# Side-chain edits in a nanobody modelled against a YbaB/EbfC protein

The target was a YbaB/EbfC DNA-binding family protein from Amycolatopsis taiwanensis, possibly one domain of it. The site combined a strand with neighbouring helices.

Target sequence: MTSSYEEWLAEAEQRERMWAAAERRVGRYRKLAEYGVEQKIEGGCGTVRVNAAGVVLGIELDLTNARTAGEEVLAARLVAALAAARKRAGRLQELISEQ

Starting nanobody: QVQLVESGGGSVQAGGSLRLSCAASGKISSDQAVGWFRQAPGKEREGVAALLSDLGYWYYADSVKGRFTVSLDNAKNTVYLQMNSLKPEDTALYYCAATSGGPARFTNANEIDYWGQGTQVTVSA

Co-folded model of the target and the binder:
């Protein structure tokens, strides 16, 4: 077996690699959080904001148009807008990574 | 082809607000990112906030998110930076900037095609 000193060194190096990988992942998420997309909801019902990591930041409704659309239609439009926003966020993420 | 002229800088106490303006001499094209950089004494120039004028993409540095808003008035060909809840750390020379590289390239000063002259913002404690 390796000496306890060599085992200690290997464990220290592994912890350093794991920490460095975690720091890079956190840094990437922080970078992606600085970018985002504003997606319109169909029918002028409002907007959805999503950051480049895909996190929903907010939904802002146009109350007049949302009431006109009705609950079921609005819900379907919102789901569609969220899906579109996340797809665009994924494309934005790719553009940021190509840098 | 595009000249950028900033205005609206000045001195304000912490917690205050300022609105910077950037008048563009030419039409900002739909494929350009437009926004703001800043440089504090002894520090590197850093991206602050930007938008791509026709696609709904935006950028805000983490240090200013929630406090600053960038906007474009196409009729006046003018870019604004609304700065609220100002902190002494926001003290810097603020530059209007534009590039065809999109929002992903806006944080890299070497990728900027057009720069304004800069306007000073000073925030006292």
């Amino acid at each position: 077996m390796t000496s306890s000193y060599e085992e200690w060194l290997a464990e220290a190096e592994q912890r350093e690699r794991m920490w460095a990988a975690a720091e890079r992942r956190v840094g990437r998420y922080r970078k992606l959080a600085e970018y985002g997309v504003e997606q319109k909801i169909e029918g002028g019902c409002g907007t959805v904001r999503v950051n480049a990591a895909g996190v929903v930041l907010g939904i802002e409704l146009d109350l007049t148009n949302a009431r006109t659309a009705g609950e079921e239609v609005l819900a379907a439009r919102l789901v569609a807008a969220l899906a579109a926003a996340r797809k665009r966020a994924g494309r934005l993420q790719e553009l940021i990574s190509e840098q | 082809q595009v000249q950028l002229v900033e205005s609206g800088g000045g001195s304000v106490q912490a917690g205050g607000s300022l609105r910077l303006s950037c008048a563009a001499s030419g039409k900002i094209s739909s494929d350009q990112a437009v926004g703001w950089f800043r440089q504090a004494p002894g520090k590197e120039r850093e991206g602050v906030a930007a938008l791509l004028s026709d696609l709904g993409y935006w950028y805000y540095a983490d240090s200013v998110k929630g406090r600053f808003t960038v906007s474009l008035d196409n009729a006046k060909n003018t870019v604004y930076l609304q700065m609220n809840s100002l902190k002494p750390e926001d003290t810097a020379l603020y530059y209007c900037a534009a590039t065809s590289g999109g929002p992903a390239r806006f944080t890299n000063a070497n990728e900027i095609d057009y720069w304004g002259q800069g306007t000073q913002v000073t925030v006292s404690a």

Numbering runs sequentially along each chain, without an antibody scheme. All structures and binding effects described here were computed, and none was measured.

In the starting model, binder G56, W58 and Y60 formed backbone hydrogen bonds with target E38, G36 and E34, respectively. CDR3 lay against target Y35, I96 and Q99. Each variant was made from, and compared with, the best design so far, called the incumbent.

## 1. S53E

S53E in CDR2 left predicted affinity about the same, and the incumbent stayed. Neither serine nor glutamate made steady target contact, so the added charge apparently had no partner.

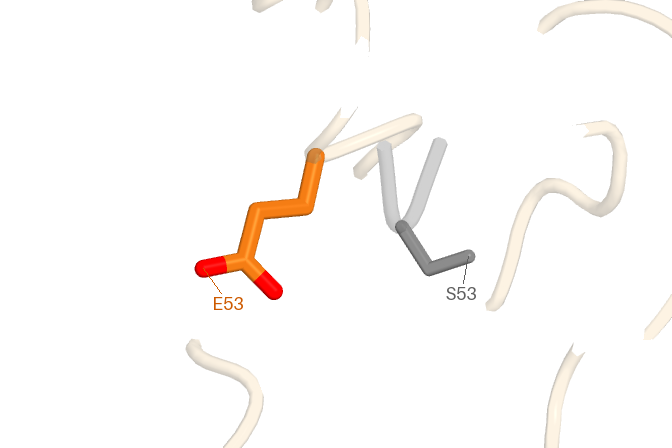
S53E, with no target residue near enough to draw; close-ups show old side chains in gray, new ones in orange and target residues in blue. Only one of the repeated predictions is pictured each time, with dashes for its possible hydrogen bonds; the description keeps to bonds found in a majority of the models.

## 2. Y59T and R105F

With Y59T in CDR2 and R105F in CDR3, the variant was predicted to bind far more weakly and was dropped. Binder Y59 had packed against target E34 and Y35, while binder R105 had only grazed target Q99. The variant could not be placed reliably. Losing the tyrosine ring was a plausible cause, although the edits were not separated.

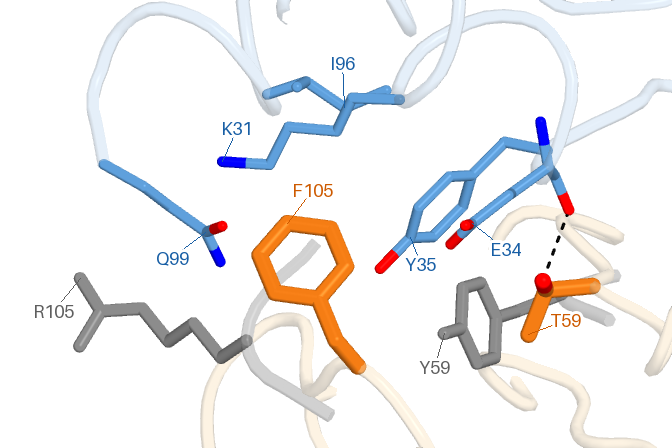
Y59T and R105F with target K31, E34, Y35, I96 and Q99.

## 3. G102D

The predicted effect of G102D in CDR3 was neutral, and it was not kept. Aspartate reached target L95, where glycine had no steady contact, but a carboxylate probably gained little from a hydrocarbon neighbour.

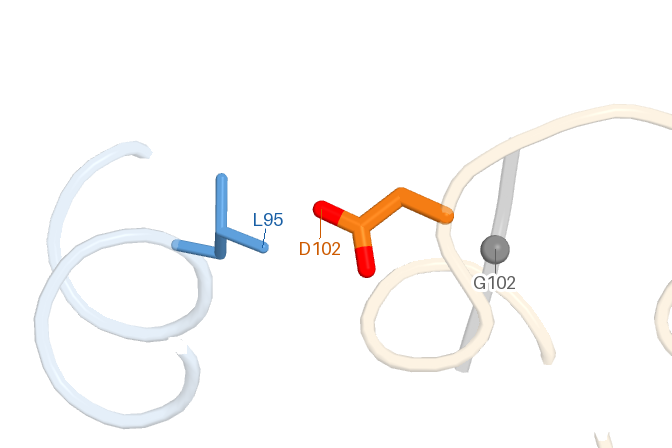
G102D beside target L95.

## 4. T99G

T99G in CDR3 outperformed the starting design in silico and became the incumbent. Neither residue touched the target steadily, so contacts did not explain the gain. Glycine may have allowed the loop a more suitable conformation.

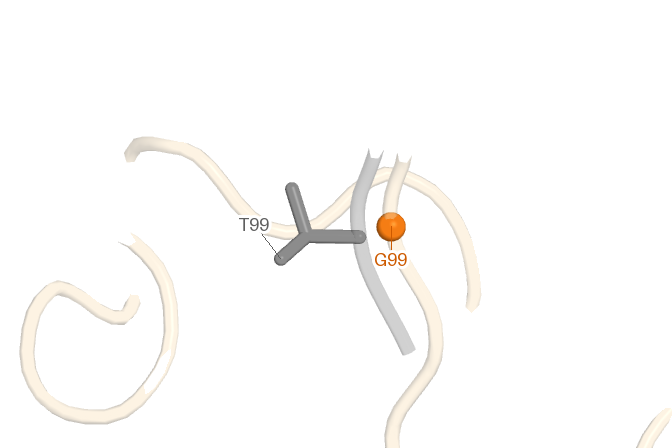
T99G, with no target residue close enough to draw.

## 5. S100R and A104V

Together, the CDR3 edits S100R and A104V were expected to enhance affinity, and both were carried forward. Binder position 100 made no steady contact before or after. In the incumbent, binder A104 had packed only on target Q99, whereas valine also reached target Y35, L95 and I96. Binder D62 gained packing on target R30. Better filling of a hydrophobic patch was a reasonable explanation, but neither edit could be credited alone.

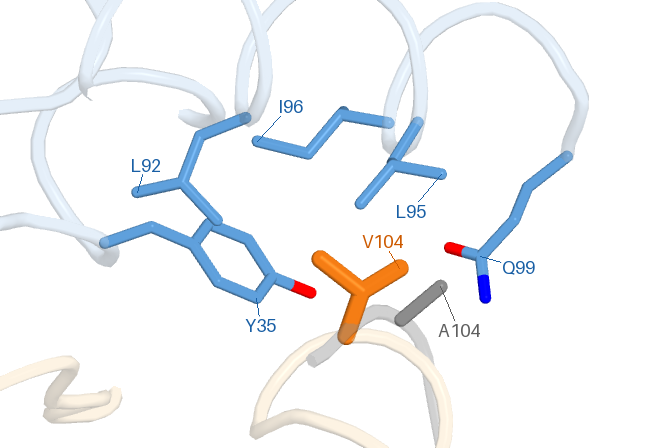
A104V with target Y35, L92, L95, I96 and Q99.

## 6. L52K

L52K in CDR2 performed about as well as the incumbent in silico and was not retained. Lysine, like leucine, formed no lasting target contact, which may explain why its charge was tolerated.

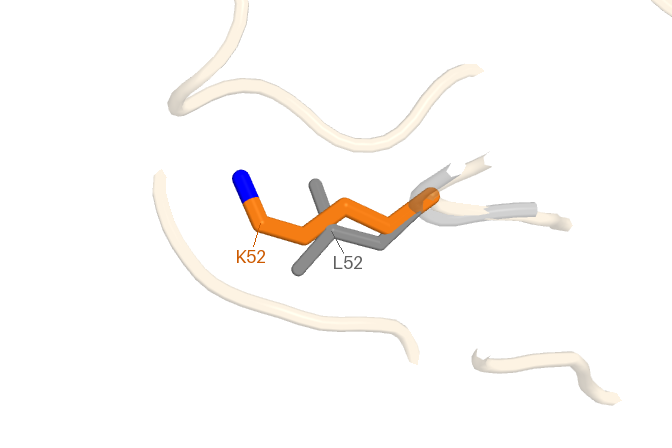
L52K, with no target residue within drawing range.

## 7. Y57S

Y57S in CDR2 was expected to reduce affinity sharply and was discarded. Tyrosine had packed on target V37 and L92, but serine merely brushed that area, probably being too small and polar to cover it. Binder L52 and P103 gained contacts, while binder W58 lost target N51 and binder V104 lost target Y35 and L95.

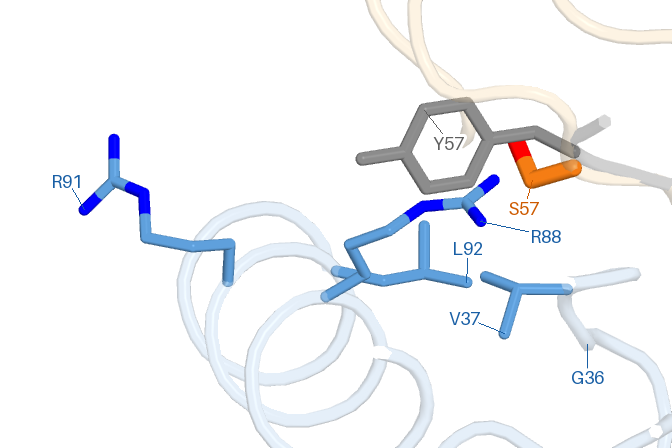
Y57S with target G36, V37, R88, R91 and L92.

## 8. Y57T

For Y57T, the predicted effect was negative, though milder than for serine, and tyrosine stayed. Threonine kept the packing on target L92 but lost target V37, suggesting that it could not span both. New contacts from binder L52 and P103 did not compensate.

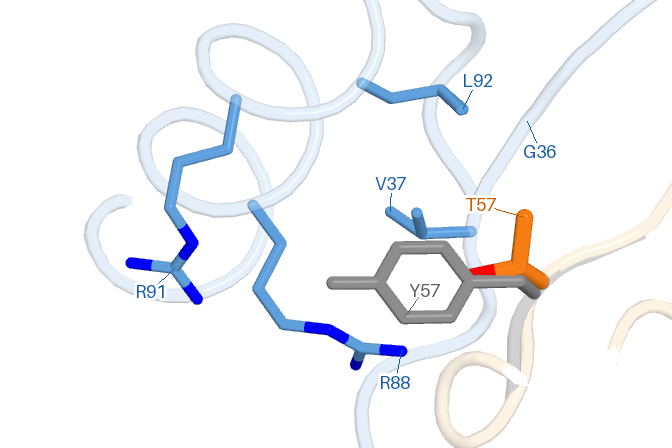
Y57T beside target G36, V37, R88, R91 and L92.

## 9. V104F

The V104F variant, edited in CDR3, was predicted to bind more weakly and was set aside. Phenylalanine retained valine's partners and added target L92, but binder T107 lost its packing on target Y35. The larger ring may have displaced the neighbouring part of the loop.

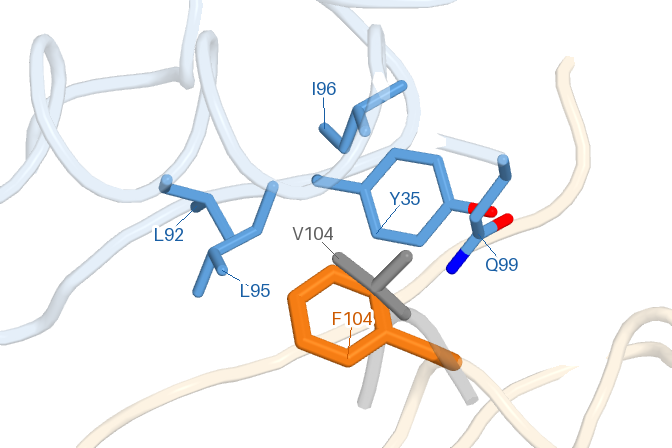
V104F among target Y35, L92, L95, I96 and Q99.

## 10. Y59V

Y59V in CDR2 underperformed severely in silico, leaving the incumbent in place. The tyrosine had rested on target E34 and Y35, and with valine no dependable binding arrangement emerged. This single edit isolated the position and suggested that a short, branched side chain could not replace the broad aromatic face.

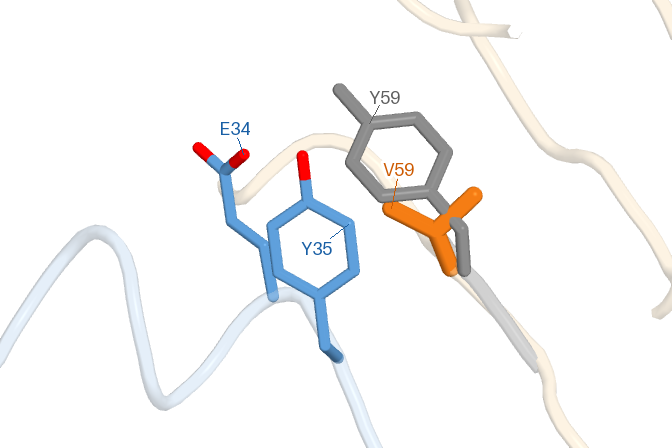
Y59V beside target E34 and Y35.

## 11. Y57M

Y57M was expected to reduce affinity greatly and was not adopted. Methionine held target V37 but lost target L92, which binder P103 picked up. Binder W58 lost target V37 and N51, and binder D62 lost target R30. A flexible hydrophobic chain seemed a poor substitute for the rigid ring.

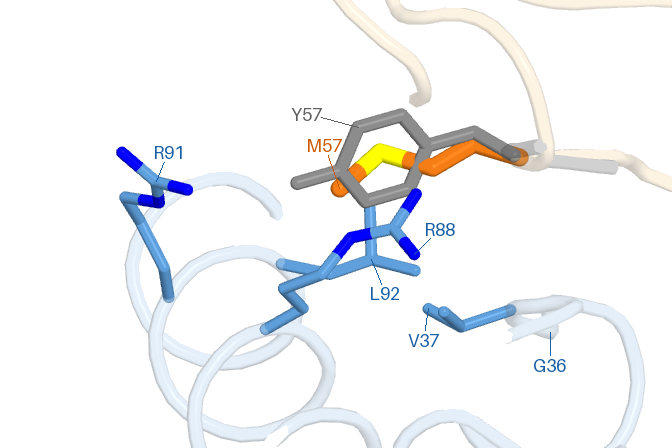
Y57M with target G36, V37, R88, R91 and L92.

## 12. Y57Q

With Y57Q, the variant underperformed in silico and was dropped. Firm packing on target V37 and L92 gave way to glancing contact with those residues and target G36 and R88. The polar amide probably suited the hydrophobic pair poorly, although the contacts did not explain why it fared better than methionine.

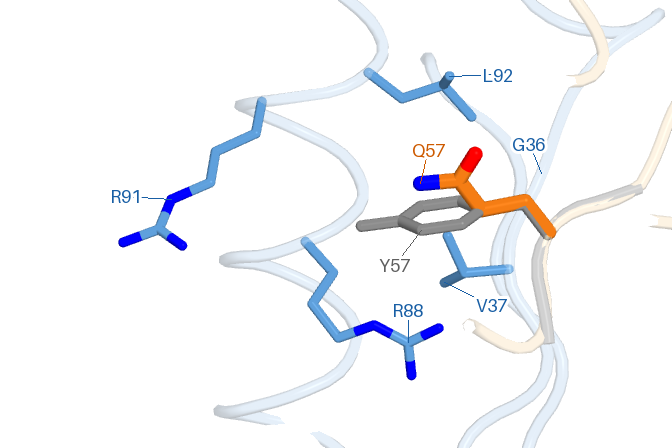
Y57Q near target G36, V37, R88, R91 and L92.

## 13. G56E and Y59Q

Combining G56E and Y59Q in CDR2 had a strongly negative predicted effect, and neither was kept. Binder G56 had bonded backbone to backbone with target E38, and binder Y59 had packed on target E34 and Y35. The variant's placement was uncertain. Glutamate might have been repelled by target E38, but removing the tyrosine could have been enough, as Y59V indicated.

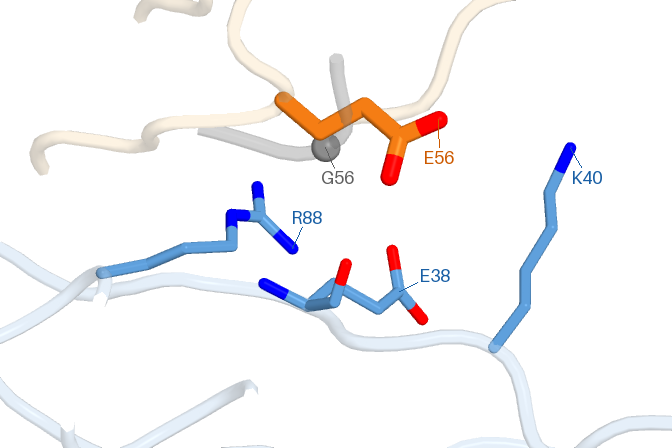
G56E with target E38, K40 and R88.

## 14. Y57W and V104L

The variant carrying Y57W in CDR2 and V104L in CDR3 was predicted to bind much more weakly and was discarded. Tryptophan kept target L92 but exchanged target V37 for L95. Leucine kept target Y35 and Q99 but lost L95 and I96, and binder T107 lost target Y35. The two larger side chains may have competed for space, though their separate effects were unknown.

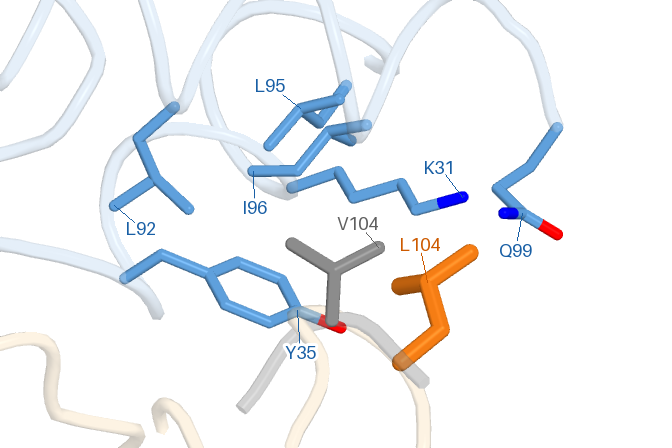
V104L with target K31, Y35, L92, L95, I96 and Q99.

## 15. L55Y and R105S

L55Y in CDR2 and R105S in CDR3 together left expected affinity essentially unchanged, so the incumbent remained. The hydrogen bond from binder position 55 to target R88 survived, presumably because it used the backbone. Serine gave up arginine's faint contact with target Q99. Gains at binder P103 and F106 accompanied losses at binder W58, D62 and V104.

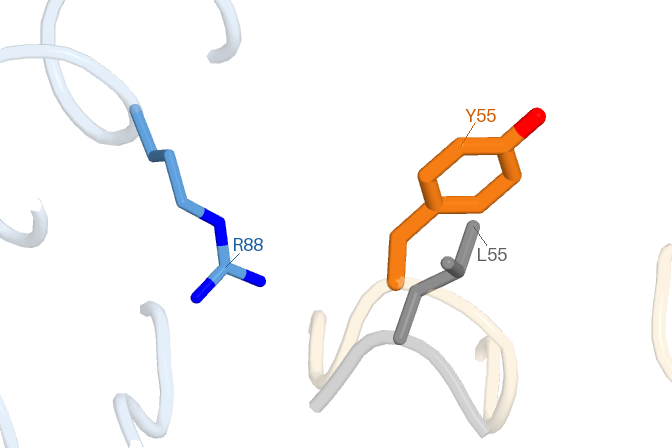
L55Y beside target R88.

## 16. L55K and Y57W

The CDR2 pair L55K and Y57W underperformed in silico and was not carried forward. Lysine preserved the backbone bond to target R88, and tryptophan retained target V37 and L92 while adding L95. Binder L52 and P103 gained packing, but binder D62 lost target R30 and binder V104 lost target Y35. Either the bulkier ring or a positive charge near target R88 could have been responsible.

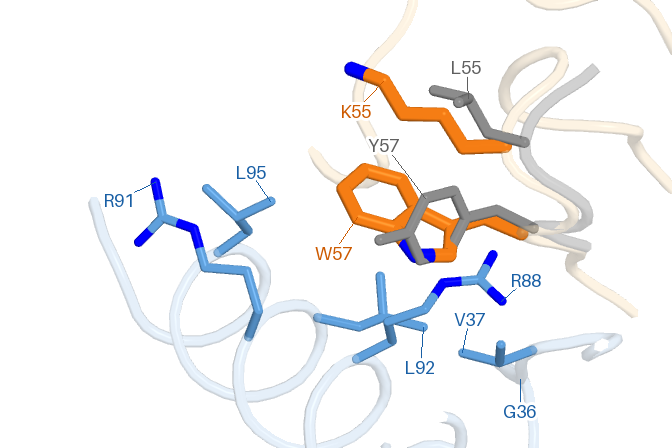
Y57W and L55K with target G36, V37, R88, R91, L92 and L95.

## 17. L55Y and Y59L

For L55Y with Y59L, both in CDR2, the predicted effect was strongly negative, and the incumbent stayed. No trustworthy complex emerged, so the fate of the backbone bond to target R88 and the packing on target E34 and Y35 was unknown. Y59L was the likelier cause, since L55Y had been tolerated alongside R105S.

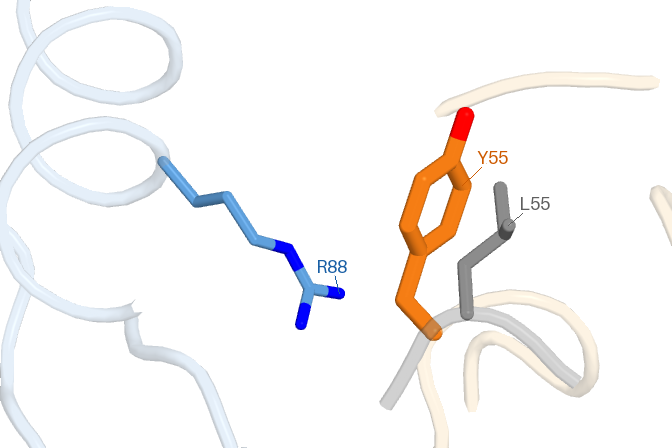
L55Y near target R88, with the variant laid onto the earlier design's pose.

## 18. Y57A

The Y57A variant was predicted to bind far more weakly and was dropped. Alanine only skimmed target G36 and V37 and lost target L92, consistent with a methyl group being too short to bridge the patch. Binder G56 gained a backbone bond to target R88 and binder P103 added packing, but binder W58, D62 and V104 lost contacts.

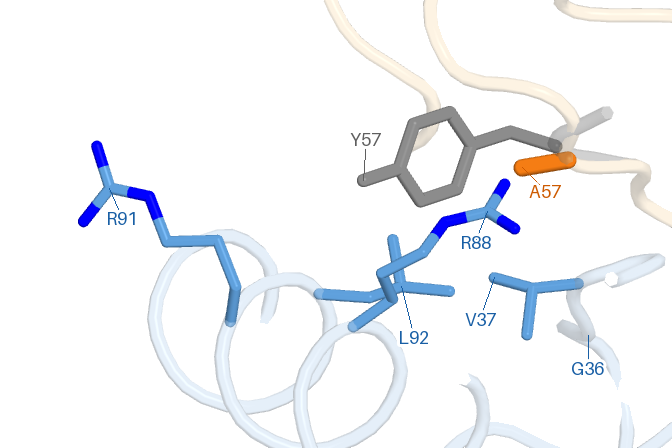
Y57A with target G36, V37, R88, R91 and L92.

## 19. E111G

E111G in CDR3 made no appreciable difference to predicted affinity and was not kept. Neither residue engaged the target steadily. Binder L52 gained packing on target Y35 as binder V104 lost it, perhaps an even exchange.

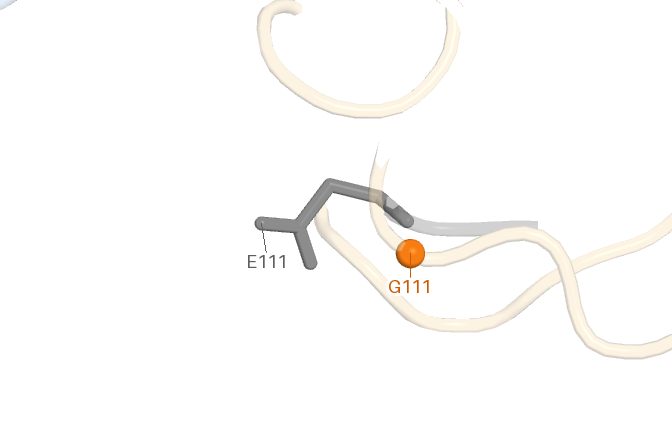
E111G, with no target residue near enough to show.

## Final design and target preferences

The best design was variant 5, carrying T99G, S100R and A104V. It far outperformed the start in silico, although its modelled interface was only moderately confident.

Final sequence: QVQLVESGGGSVQAGGSLRLSCAASGKISSDQAVGWFRQAPGKEREGVAALLSDLGYWYYADSVKGRFTVSLDNAKNTVYLQMNSLKPEDTALYYCAAGRGGPVRFTNANEIDYWGQGTQVTVSA

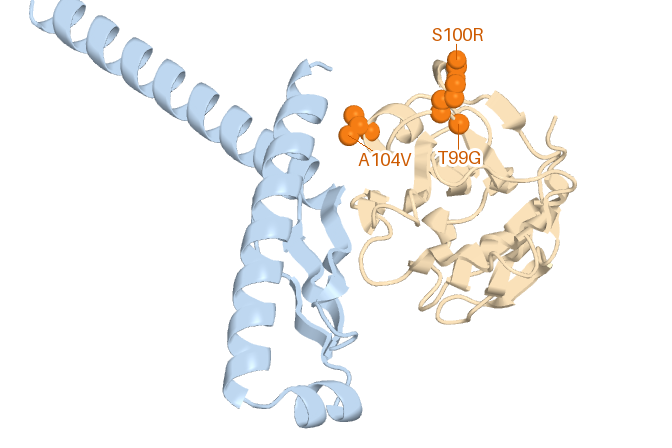
The final complex, with the target pale blue, the binder pale orange and side chains that differ from the start as orange spheres.

The predictions favored a binder that paired with the target strand through the backbones of G56, W58 and Y60, with W58 also packing on target Y35, G36, V37, N51 and L57. Binder L55 bonded through its backbone to target R88, and binder D62 lay against target R30 and E34.

The clearest predicted preferences were for tyrosine at binder position 57, spanning target V37 and L92, and at 59, against target E34 and Y35. Every variant that replaced either fared worse, and those replacing binder Y59 could not be placed reliably.

In CDR3, the models favored glycine at 99 and the R100 and V104 pair. The compact valine met target Y35, L95, I96 and Q99, while binder T107 packed on and hydrogen-bonded to target Y35. The edits tried at binder positions 52, 53, 102 and 111 made little predicted difference. Overall, the predictions argued against removing either tyrosine or enlarging binder V104, even when a larger residue added contacts.